# Nanobody variants against a DUF3237 domain-containing protein

Target, a DUF3237 domain-containing protein from Hyphomicrobiales: MTAPTVPTLEKVMTMEATIDPPQQVGADLSIFNVPDGTITGDGFSAKIIAPSADWARPVSDNVLGLDVRLSAQTEAEHYLYFTYFGRVVITENVAGKMAGGEEVHGSEMYFTTNPIVKTNDPALAWMNDTIFVGKMQRTTSASTTSQGHLVYDVYKVV

Starting nanobody, numbered sequentially rather than by an antibody scheme: EVQLVESGGGLVQPGGSLRLSCAASGRLSRFLLVAWYRQAPGKGRELVAGIMRSGSTNYADSVKGRFTISRDNAKNTLYLQMNSLRPEDTAVYYCVALSREPVDDDDPYEMFLRYWGQGTLVTVSS

A model of the two together, with the target as the first chain:
Amino acid sequence: MTAPTVPTLEKVMTMEATIDPPQQVGADLSIFNVPDGTITGDGFSAKIIAPSADWARPVSDNVLGLDVRLSAQTEAEHYLYFTYFGRVVITENVAGKMAGGEEVHGSEMYFTTNPIVKTNDPALAWMNDTIFVGKMQRTTSASTTSQGHLVYDVYKVV
Amino acid sequence: EVQLVESGGGLVQPGGSLRLSCAASGRLSRFLLVAWYRQAPGKGRELVAGIMRSGSTNYADSVKGRFTISRDNAKNTLYLQMNSLRPEDTAVYYCVALSREPVDDDDPYEMFLRYWGQGTLVTVSS
């Protein structure tokens, strides 16, 4: 019997996105539009296009549940479509930095997602068959006069 | 629109005490966190102390044991009690908050947006 296989993660792409202030639809639903951004990986790049947004819901007082639908177009003019859920855990230190407009790094905050990708790009067809994990690299919060910013790494499970 | 207004700054001698207040125009209890930041001349802004809606607090190492953050949700007021003041505490102190849900029916409709006051100057000098 061989040793048990331990899943590992291999980084395959990075997303940089701007995040609009939320549309507060109710106490339990905020919609964060993602008007712009880029996705880069080995041998490709893509621009985030409409429609792309997060239909976020609180899980608890300091935990935000993500529900994202995000579309992008590659330089080869093919499409990537991401769907994912996530959890963002906002502790007191993280909340303080977010309130102050300071950048929060991924080592300071649990911000993890489960992307599923659909694509018609032949060079990226492997993504259709792959389970992904997303991890925030760094982020800054929005204000009433400025967008937020997010850098987000996507890993395949190996 | 949510507004945060600081007061209580001034000139104080080393070893002295000062109490800062921050009045919120919306309900303070609806913020996930309210906090104090400061900016000394020629330096970047730094978090001094924060208090979560849950009551959990955090402090910068440089102020632990000397400063106490508190809030009164009924009065919509955040406080910073500053004791044993030192010249290096000289700074403009800002009240900041991170929204969790709308704090005002009219505006803003924000979750996880940051808000800043205009600041109050604290000078510690002999």
């Amino acid at each position: 019997m061989t040793a048990p296989t331990v899943p590992t993660l291999e980084k395959v792409m990075t997303m940089e996105a701007t995040i609009d202030p939320p549309q507060q639809v109710g106490a339990d639903l905020s919609i964060f539009n993602v008007p712009d951004g880029t996705i880069t990986g080995d041998g490709f790049s893509a621009k985030i296009i409409a429609p792309s947004a997060d239909w976020a819901r609180p899980v608890s007082d300091n935990v935000l549940g993500l529900d994202v639908r995000l579309s992008a177009q590659t330089e080869a003019e093919h499409y990537l479509y991401f769907t994912y859920f996530g959890r963002v855990v906002i502790t007191e230190n993280v909340a303080g930095k977010m309130a102050g407009g300071e950048e929060v790094h991924g080592s300071e905050m649990y911000f993890t997602t489960n992307p599923i990708v659909k694509t018609n790009d032949p060079a990226l067809a492997w993504m259709n068959d792959t389970i992904f994990v997303g991890k925030m690299q760094r982020t800054t919060s929005a204000s009433t006069t400025s967008q937020g910013h997010l850098v987000y790494d996507v890993y395949k499970v190996v | 629109e949510v507004q945060l207004v600081e007061s209580g700054g001034g000139l104080v001698q080393p070893g002295g005490s000062l109490r800062l207040s921050c009045a919120a125009s919306g309900r303070l209890s609806r913020f996930l966190l309210v906090a104090w930041y400061r900016q000394a001349p020629g330096k970047g802004r730094e978090l001094v102390a924060g208090i979560m809606r849950s009551g959990s607090t955090n402090y910068a190492d440089s102020v632990k044991g000397r400063f106490t953050i508190s809030r009164d949700n009924a009065k919509n007021t955040l406080y910073l009690q500053m004791n044993s003041l030192r010249p290096e505490d000289t700074a403009v102190y800002y009240c900041v908050a991170l929204s969790r849900e709308p704090v005002d029916d009219d505006d803003p409709y924000e979750m996880f947006l940051r808000y800043w006051g205009q600041g109050t100057l604290v000078t510690v000098s002999s």

Nothing was measured at the bench, and all structures and effects on binding are a model's predictions.

## CDR1 at the target's helix and nearby loops

Variant 1 made the substitution Leu33Asn in the starting nanobody, the first template. Leu33 had rested against Ala95 and Gly96 in a target helix. The ranking was essentially unchanged, and the template was kept. Asn33 touched only Ala95, and the binder's Arg114 lost contact with target Ser143. The leucine's hydrophobic contact appeared to contribute little.

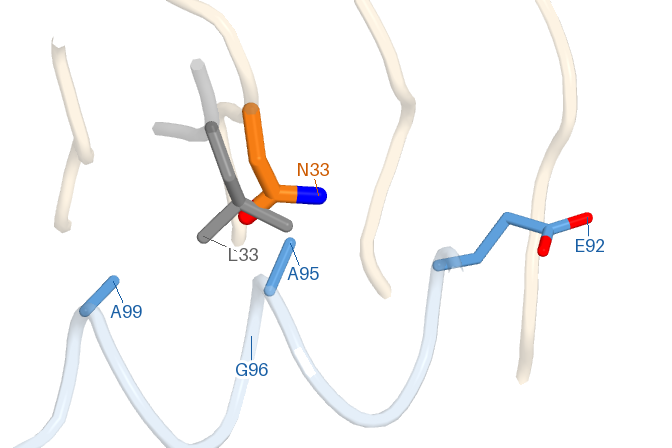
Leu33Asn near target Glu92, Ala95, Gly96 and Ala99, with the old side chain gray, the new one orange and target residues blue. These views use one predicted model apiece and draw its polar contacts as dashes; the discussion ignores those that don't recur across predictions.

Variant 2 combined Leu32Tyr in CDR1 with Tyr109Asp in CDR3. Leu32 had touched target Asn62 and Ile90, and Tyr109 had lain against target Gln24. The pair ranked lower and was dropped. The model could not place this nanobody with confidence. Crowding by the new tyrosine and loss of aromatic packing on Gln24 were both plausible causes, but could not be separated.

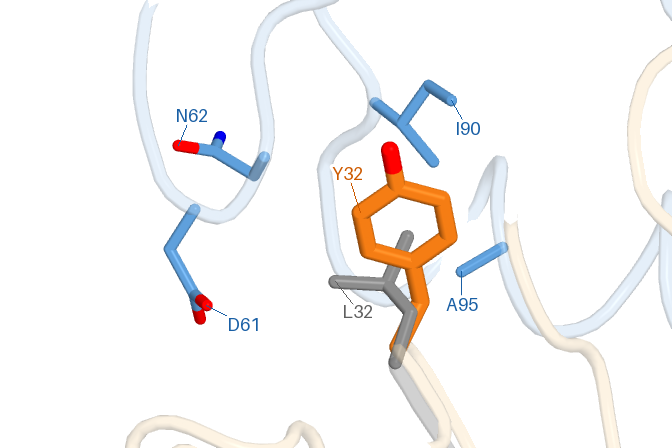
Leu32Tyr, superimposed on the template's pose, near target Asp61, Asn62, Ile90 and Ala95.

## CDR3 across the target's strands and helix

Variant 3 carried Arg100Trp. The arginine had packed against target Pro58 and hydrogen-bonded to the backbone of Ser60 and Asp61. Computed binding went up, and this variant became the template. Trp100 spread over target Pro58, Asp61, Asn62, Val63, Leu64 and Ile90. Elsewhere, binder Arg53 gained a hydrogen bond to the Asp61 backbone, Met111 reached target Gln24, and Phe112 exchanged target Leu64 for Phe32. Much of the patch under position 100 is nonpolar, so a broad indole ring probably suited it better than a flexible, charged chain.

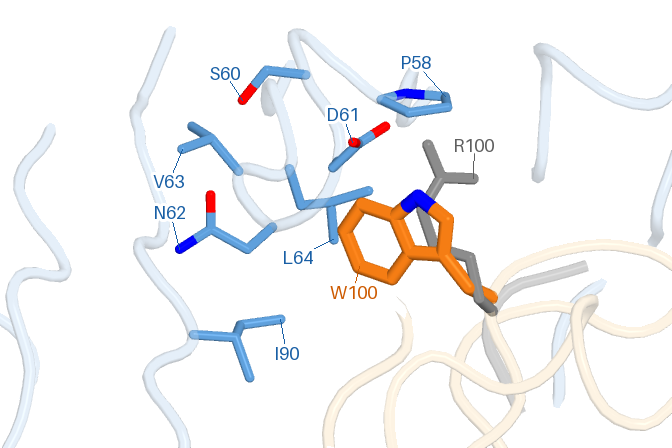
Arg100Trp among target Pro58, Ser60, Asp61, Asn62, Val63, Leu64 and Ile90.

Variant 4 introduced Arg114Ser. Arg114 had contacted target Ala99, Gly101, Ser141 and Ser143, with hydrogen bonds to Ser141 and Ser146 and a backbone pairing with Ala142. The serine version outperformed the template in silico and replaced it. Ser114 sat against target Ala99 and hydrogen-bonded to its backbone. Binder Tyr109 gained target Ala27, and Met111 gained Pro22 and Phe32, while the binder's Leu33, Tyr37 and Trp100 shed some packing. A small polar residue may have capped the end of the helix and let CDR3 settle, outweighing the arginine's lost hydrogen bonds.

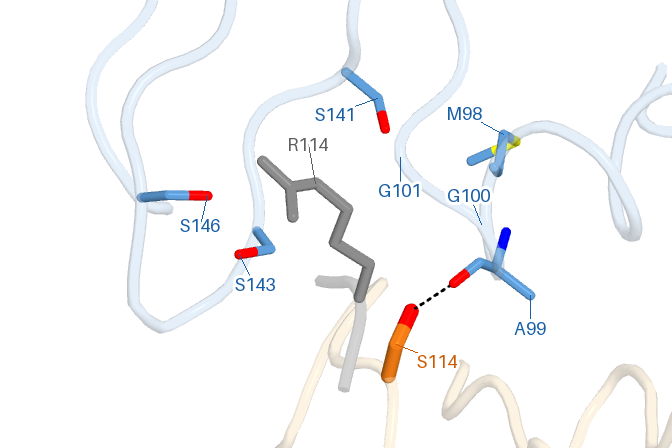
Arg114Ser beside target Met98 to Gly101, Ser141, Ser143 and Ser146.

Variant 5 paired Leu98Ile with Leu113Asn. Leu98 had nestled against Ala95, Met98 and Ala99 of the target helix, and Leu113 had touched target Thr145. By the model, this variant was far less likely to bind, and it was set aside with no reliable pose. Isoleucine's branching near the backbone may have fitted the helix poorly, though the asparagine could also have contributed.

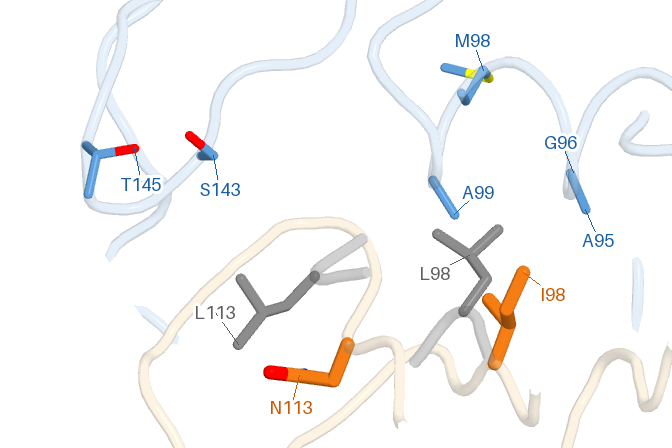
Leu98Ile and Leu113Asn with target Ala95, Met98, Ala99, Ser143 and Thr145.

## CDR1 beside the helix

Variant 6 made the substitution Leu33Tyr, at a leucine that by then touched only target Ala95. It ranked about level with the template and was not adopted. Tyr33 covered target Glu92, Ala95 and Gly96. Binder Asn58 gained a hydrogen bond to the Glu92 backbone and Glu110 met target Thr144, but the binder's Leu47, Ser56 and Met111 lost some packing. Since neither asparagine nor tyrosine moved the ranking, position 33 seemed tolerant of both size and polarity.

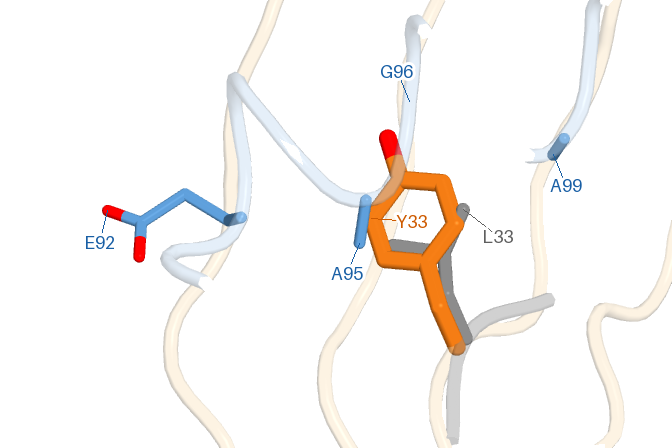
Leu33Tyr alongside target Glu92, Ala95, Gly96 and Ala99.

## The CDR3 loop and its base

Variant 7 joined Ser99Pro with Glu110Asp. Ser99 had no lasting contact with the target, and Glu110 only grazed target Gln24 and Thr144. The variant underperformed in silico, leaving the template in place. Pro99 also found no steady partner, and Asp110 brushed target Pro22 and Gln24. Binder Trp100 gained packing, but Met111 lost target Pro22, Phe32 and its backbone pairing with Thr144. Either substitution might have reshaped the loop, proline by restricting the backbone or aspartate by drawing a charge closer to it.

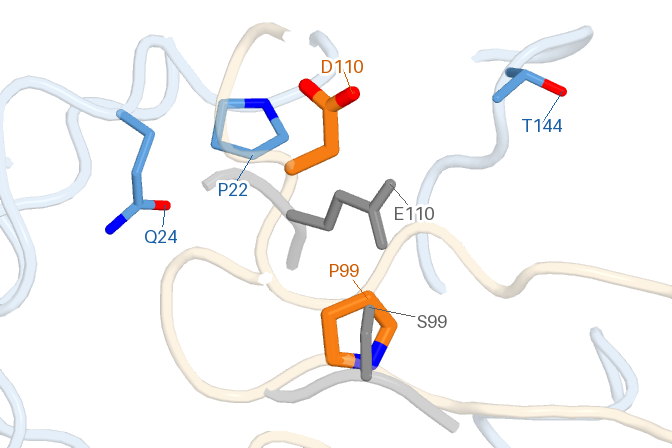
Glu110Asp and Ser99Pro with target Pro22, Gln24 and Thr144.

Variant 8 carried Ser114Lys, replacing the serine that touched target Ala99 and hydrogen-bonded to its backbone. Computed binding fell sharply, so serine stayed. No dependable complex emerged. Both long, basic residues tried here ranked below serine, suggesting a preference for a compact side chain. Arginine may have partly compensated through hydrogen bonds that lysine could not reproduce.

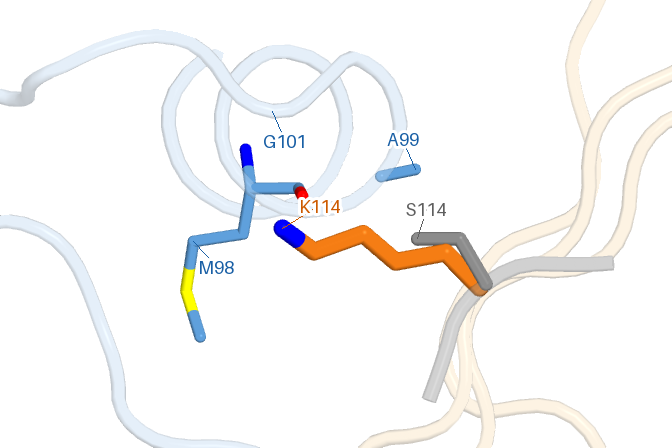
Ser114Lys near target Met98, Ala99 and Gly101.

Variant 9 introduced Leu98Val alone, at the leucine facing target Ala95, Met98 and Ala99. It ranked far worse and was discarded. Its placement on the target was uncertain. Valine is hydrophobic but shorter than leucine and branched nearer the backbone, so it probably could not fill the same space against the helix.

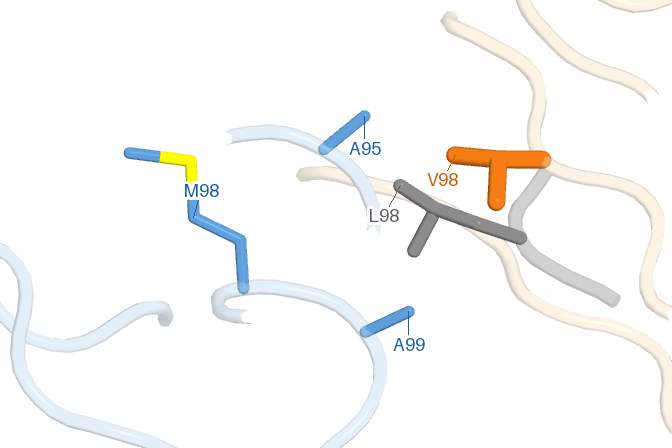
Leu98Val opposite target Ala95, Met98 and Ala99.

Variant 10 made the substitution Met111Ile. Met111 had packed against target Pro22, Phe32 and Leu64, while its backbone hydrogen-bonded to Thr144. The variant ranked lower, and methionine was retained. Of those partners Ile111 kept only Pro22, and its backbone bonded to target Gln24 instead. Binder Phe112 moved from target Ser143 to Phe32, and Leu113 left target Thr145. An unbranched, flexible methionine may have been better able to reach the hydrophobic patch while holding CDR3 against the Thr144 loop.

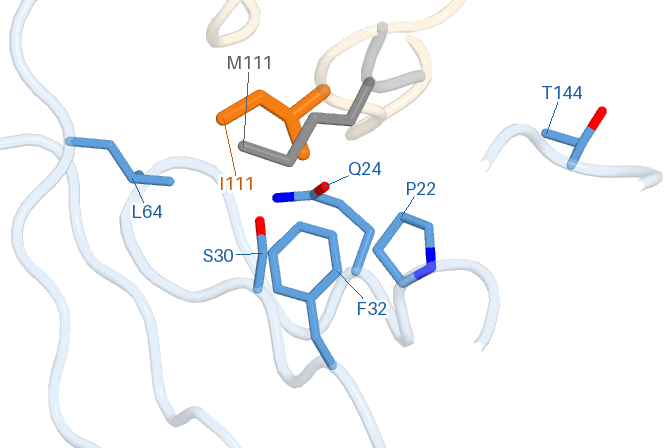
Met111Ile among target Pro22, Gln24, Ser30, Phe32, Leu64 and Thr144.

Variant 11 carried Val96Tyr at the base of CDR3, where valine had touched target Ala99. The model judged it much less likely to bind, and the template stood. There was no trustworthy pose to inspect. With the helix so close, a tyrosine ring probably had too little room.

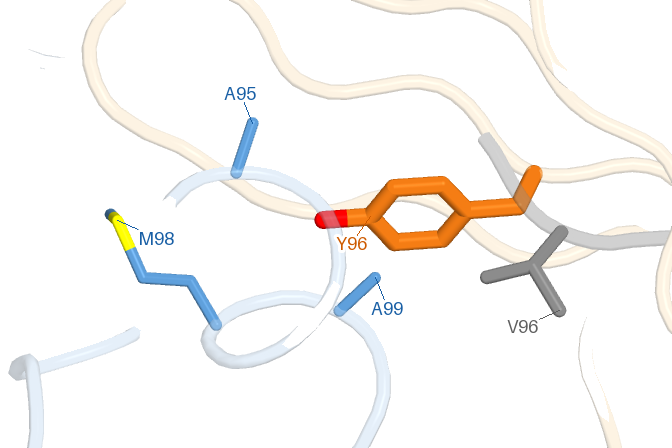
Val96Tyr beside target Ala95, Met98 and Ala99.

## CDR1 between the target's loops

Variant 12 introduced Leu32Arg, changing the residue that lay against target Asn62 and Ile90. Computed binding dropped steeply, and leucine was kept. The model settled on no convincing arrangement. A long, charged chain may have been hard to accommodate beside Ile90. A size limit would also fit the earlier tyrosine here, although that came with a second substitution.

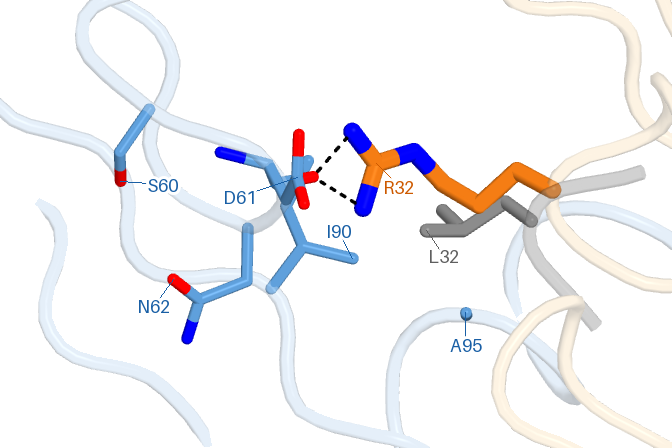
Leu32Arg near target Ser60, Asp61, Asn62, Ile90 and Ala95.

## CDR3 and CDR2 across the site

Variant 13 combined Tyr109Asn and Met111Phe. Tyr109 had covered target Gln24, Gly26 and Ala27, while Met111 had contacted Pro22, Phe32 and Leu64 and paired its backbone with Thr144. The combination ranked worse and was not carried forward. Asn109 only skimmed target Gln24 and Thr144. Phe111 lay against target Gln24, Ser30 and Phe32, with its backbone bonded to Gln24, and the binder's Phe112 and Leu113 lost target Ser143 and Thr145. The resemblance to Met111Ile suggested a similar loop shift, but removing the tyrosine ring may also have mattered.

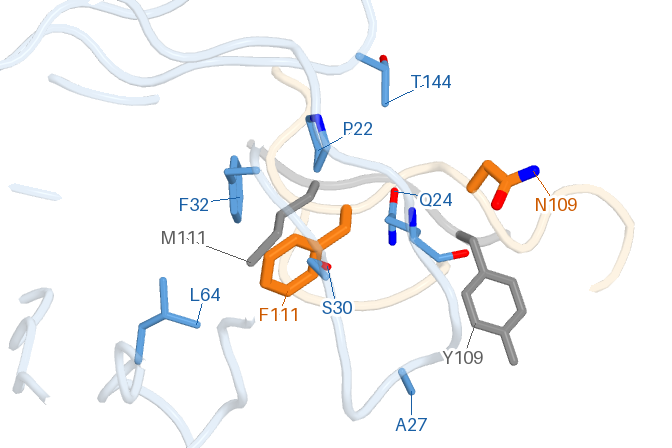
Met111Phe and Tyr109Asn with target Pro22, Gln24, Ala27, Ser30, Phe32, Leu64 and Thr144.

Variant 14 made the substitution Leu98Met at the contact with target Ala95, Met98 and Ala99. It ranked far below the template, which was kept. The methionine touched the same target residues, so the local contacts did not explain the drop. Farther off, binder Trp100 gained packing, while Met111 lost target Pro22, Phe32 and the Thr144 backbone pairing. Leucine's exact shape may have helped position the rest of CDR3.

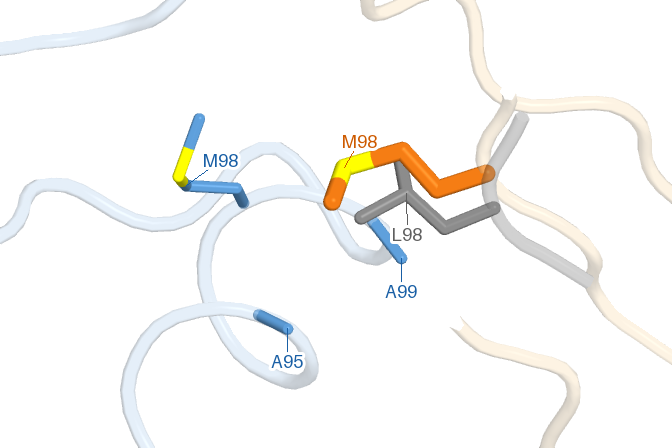
Leu98Met facing target Ala95, Met98 and Ala99.

Variant 15 paired Glu101Gly with Leu113Lys. Glu101 had touched target Pro58, and Leu113 had rested on target Thr145. Computed binding rose greatly, making this the new template. Gly101 had no persistent target contact, and Lys113 stayed on Thr145. Binder Arg53 gained packing and a salt bridge with target Asp61, Trp100 picked up target Asn62, and Tyr109 lost target Gly26. Removing an acid and adding a base may have suited a site bearing Asp61, Glu92 and Glu102, and glycine may have eased the loop's turn. Neither substitution was tested alone, so the gain belonged to the pair.

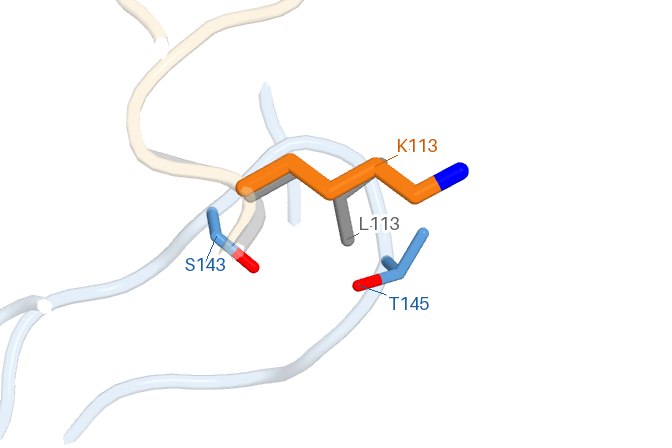
Leu113Lys beside target Ser143 and Thr145.

Variant 16 combined Arg53Ser in CDR2 with Leu98Phe. Arg53 had engaged target Asp61 through packing, a salt bridge and a hydrogen bond to its backbone, and Leu98 had sat against target Ala95, Met98 and Ala99. The variant underperformed by a wide margin in silico and was dropped. It could not be positioned reliably. The missing charge pair, a bulky ring against the helix, or both could have been responsible.

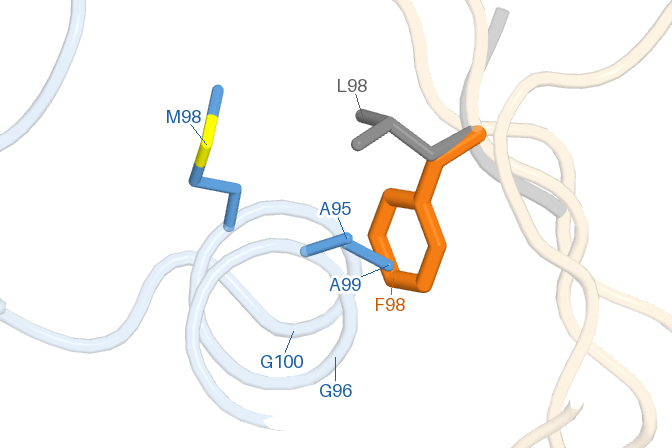
Leu98Phe, superimposed on the template's pose, near target Ala95, Gly96, Met98, Ala99 and Gly100.

## The whole interface

Variant 15 was the best design overall. It carried Arg100Trp, Glu101Gly, Leu113Lys and Arg114Ser, ranked far higher than the starting nanobody, and had a confidently predicted interface.

Final sequence: EVQLVESGGGLVQPGGSLRLSCAASGRLSRFLLVAWYRQAPGKGRELVAGIMRSGSTNYADSVKGRFTISRDNAKNTLYLQMNSLRPEDTAVYYCVALSWGPVDDDDPYEMFKSYWGQGTLVTVSS

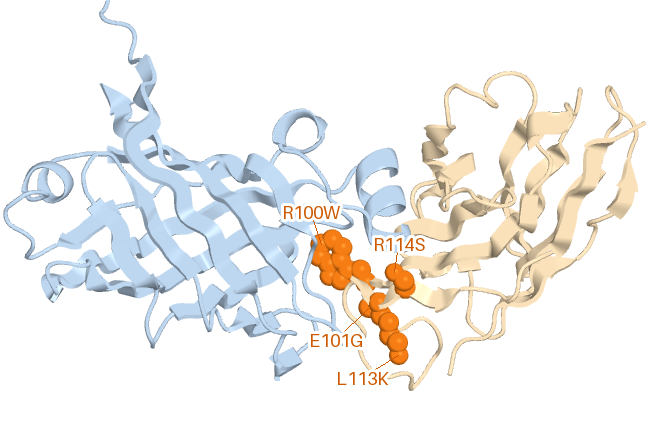
The final complex, with the target pale blue, the binder pale orange and side chains that differ from the start as orange spheres.

Against the target helix, the predictions favored closely fitting aliphatic side chains. Binder position 98 preferred leucine, since even valine or methionine alone ranked far lower, and position 96 preferred valine to bulky tyrosine. At the helix end, position 114 favored a small serine bonded to the backbone of target Ala99 over arginine or lysine. The binder's Tyr37, Leu47, Met52 and Trp116 also lined this helix but were never varied, while position 33 tolerated both substitutions tried.

On the target's strands, the model favored tryptophan at binder position 100, spanning Pro58, Leu64 and nearby Ile90, and flexible methionine at 111, reaching Phe32 while its backbone paired with Thr144. It also favored glycine at 101 together with lysine at 113, in a design where Arg53 formed a salt bridge with target Asp61. By these predictions, a binder should avoid reshaping Leu98, adding bulk at 96, placing long basic residues at 32 or 114, and making CDR3 changes that pull Met111 away from the target's Thr144 loop.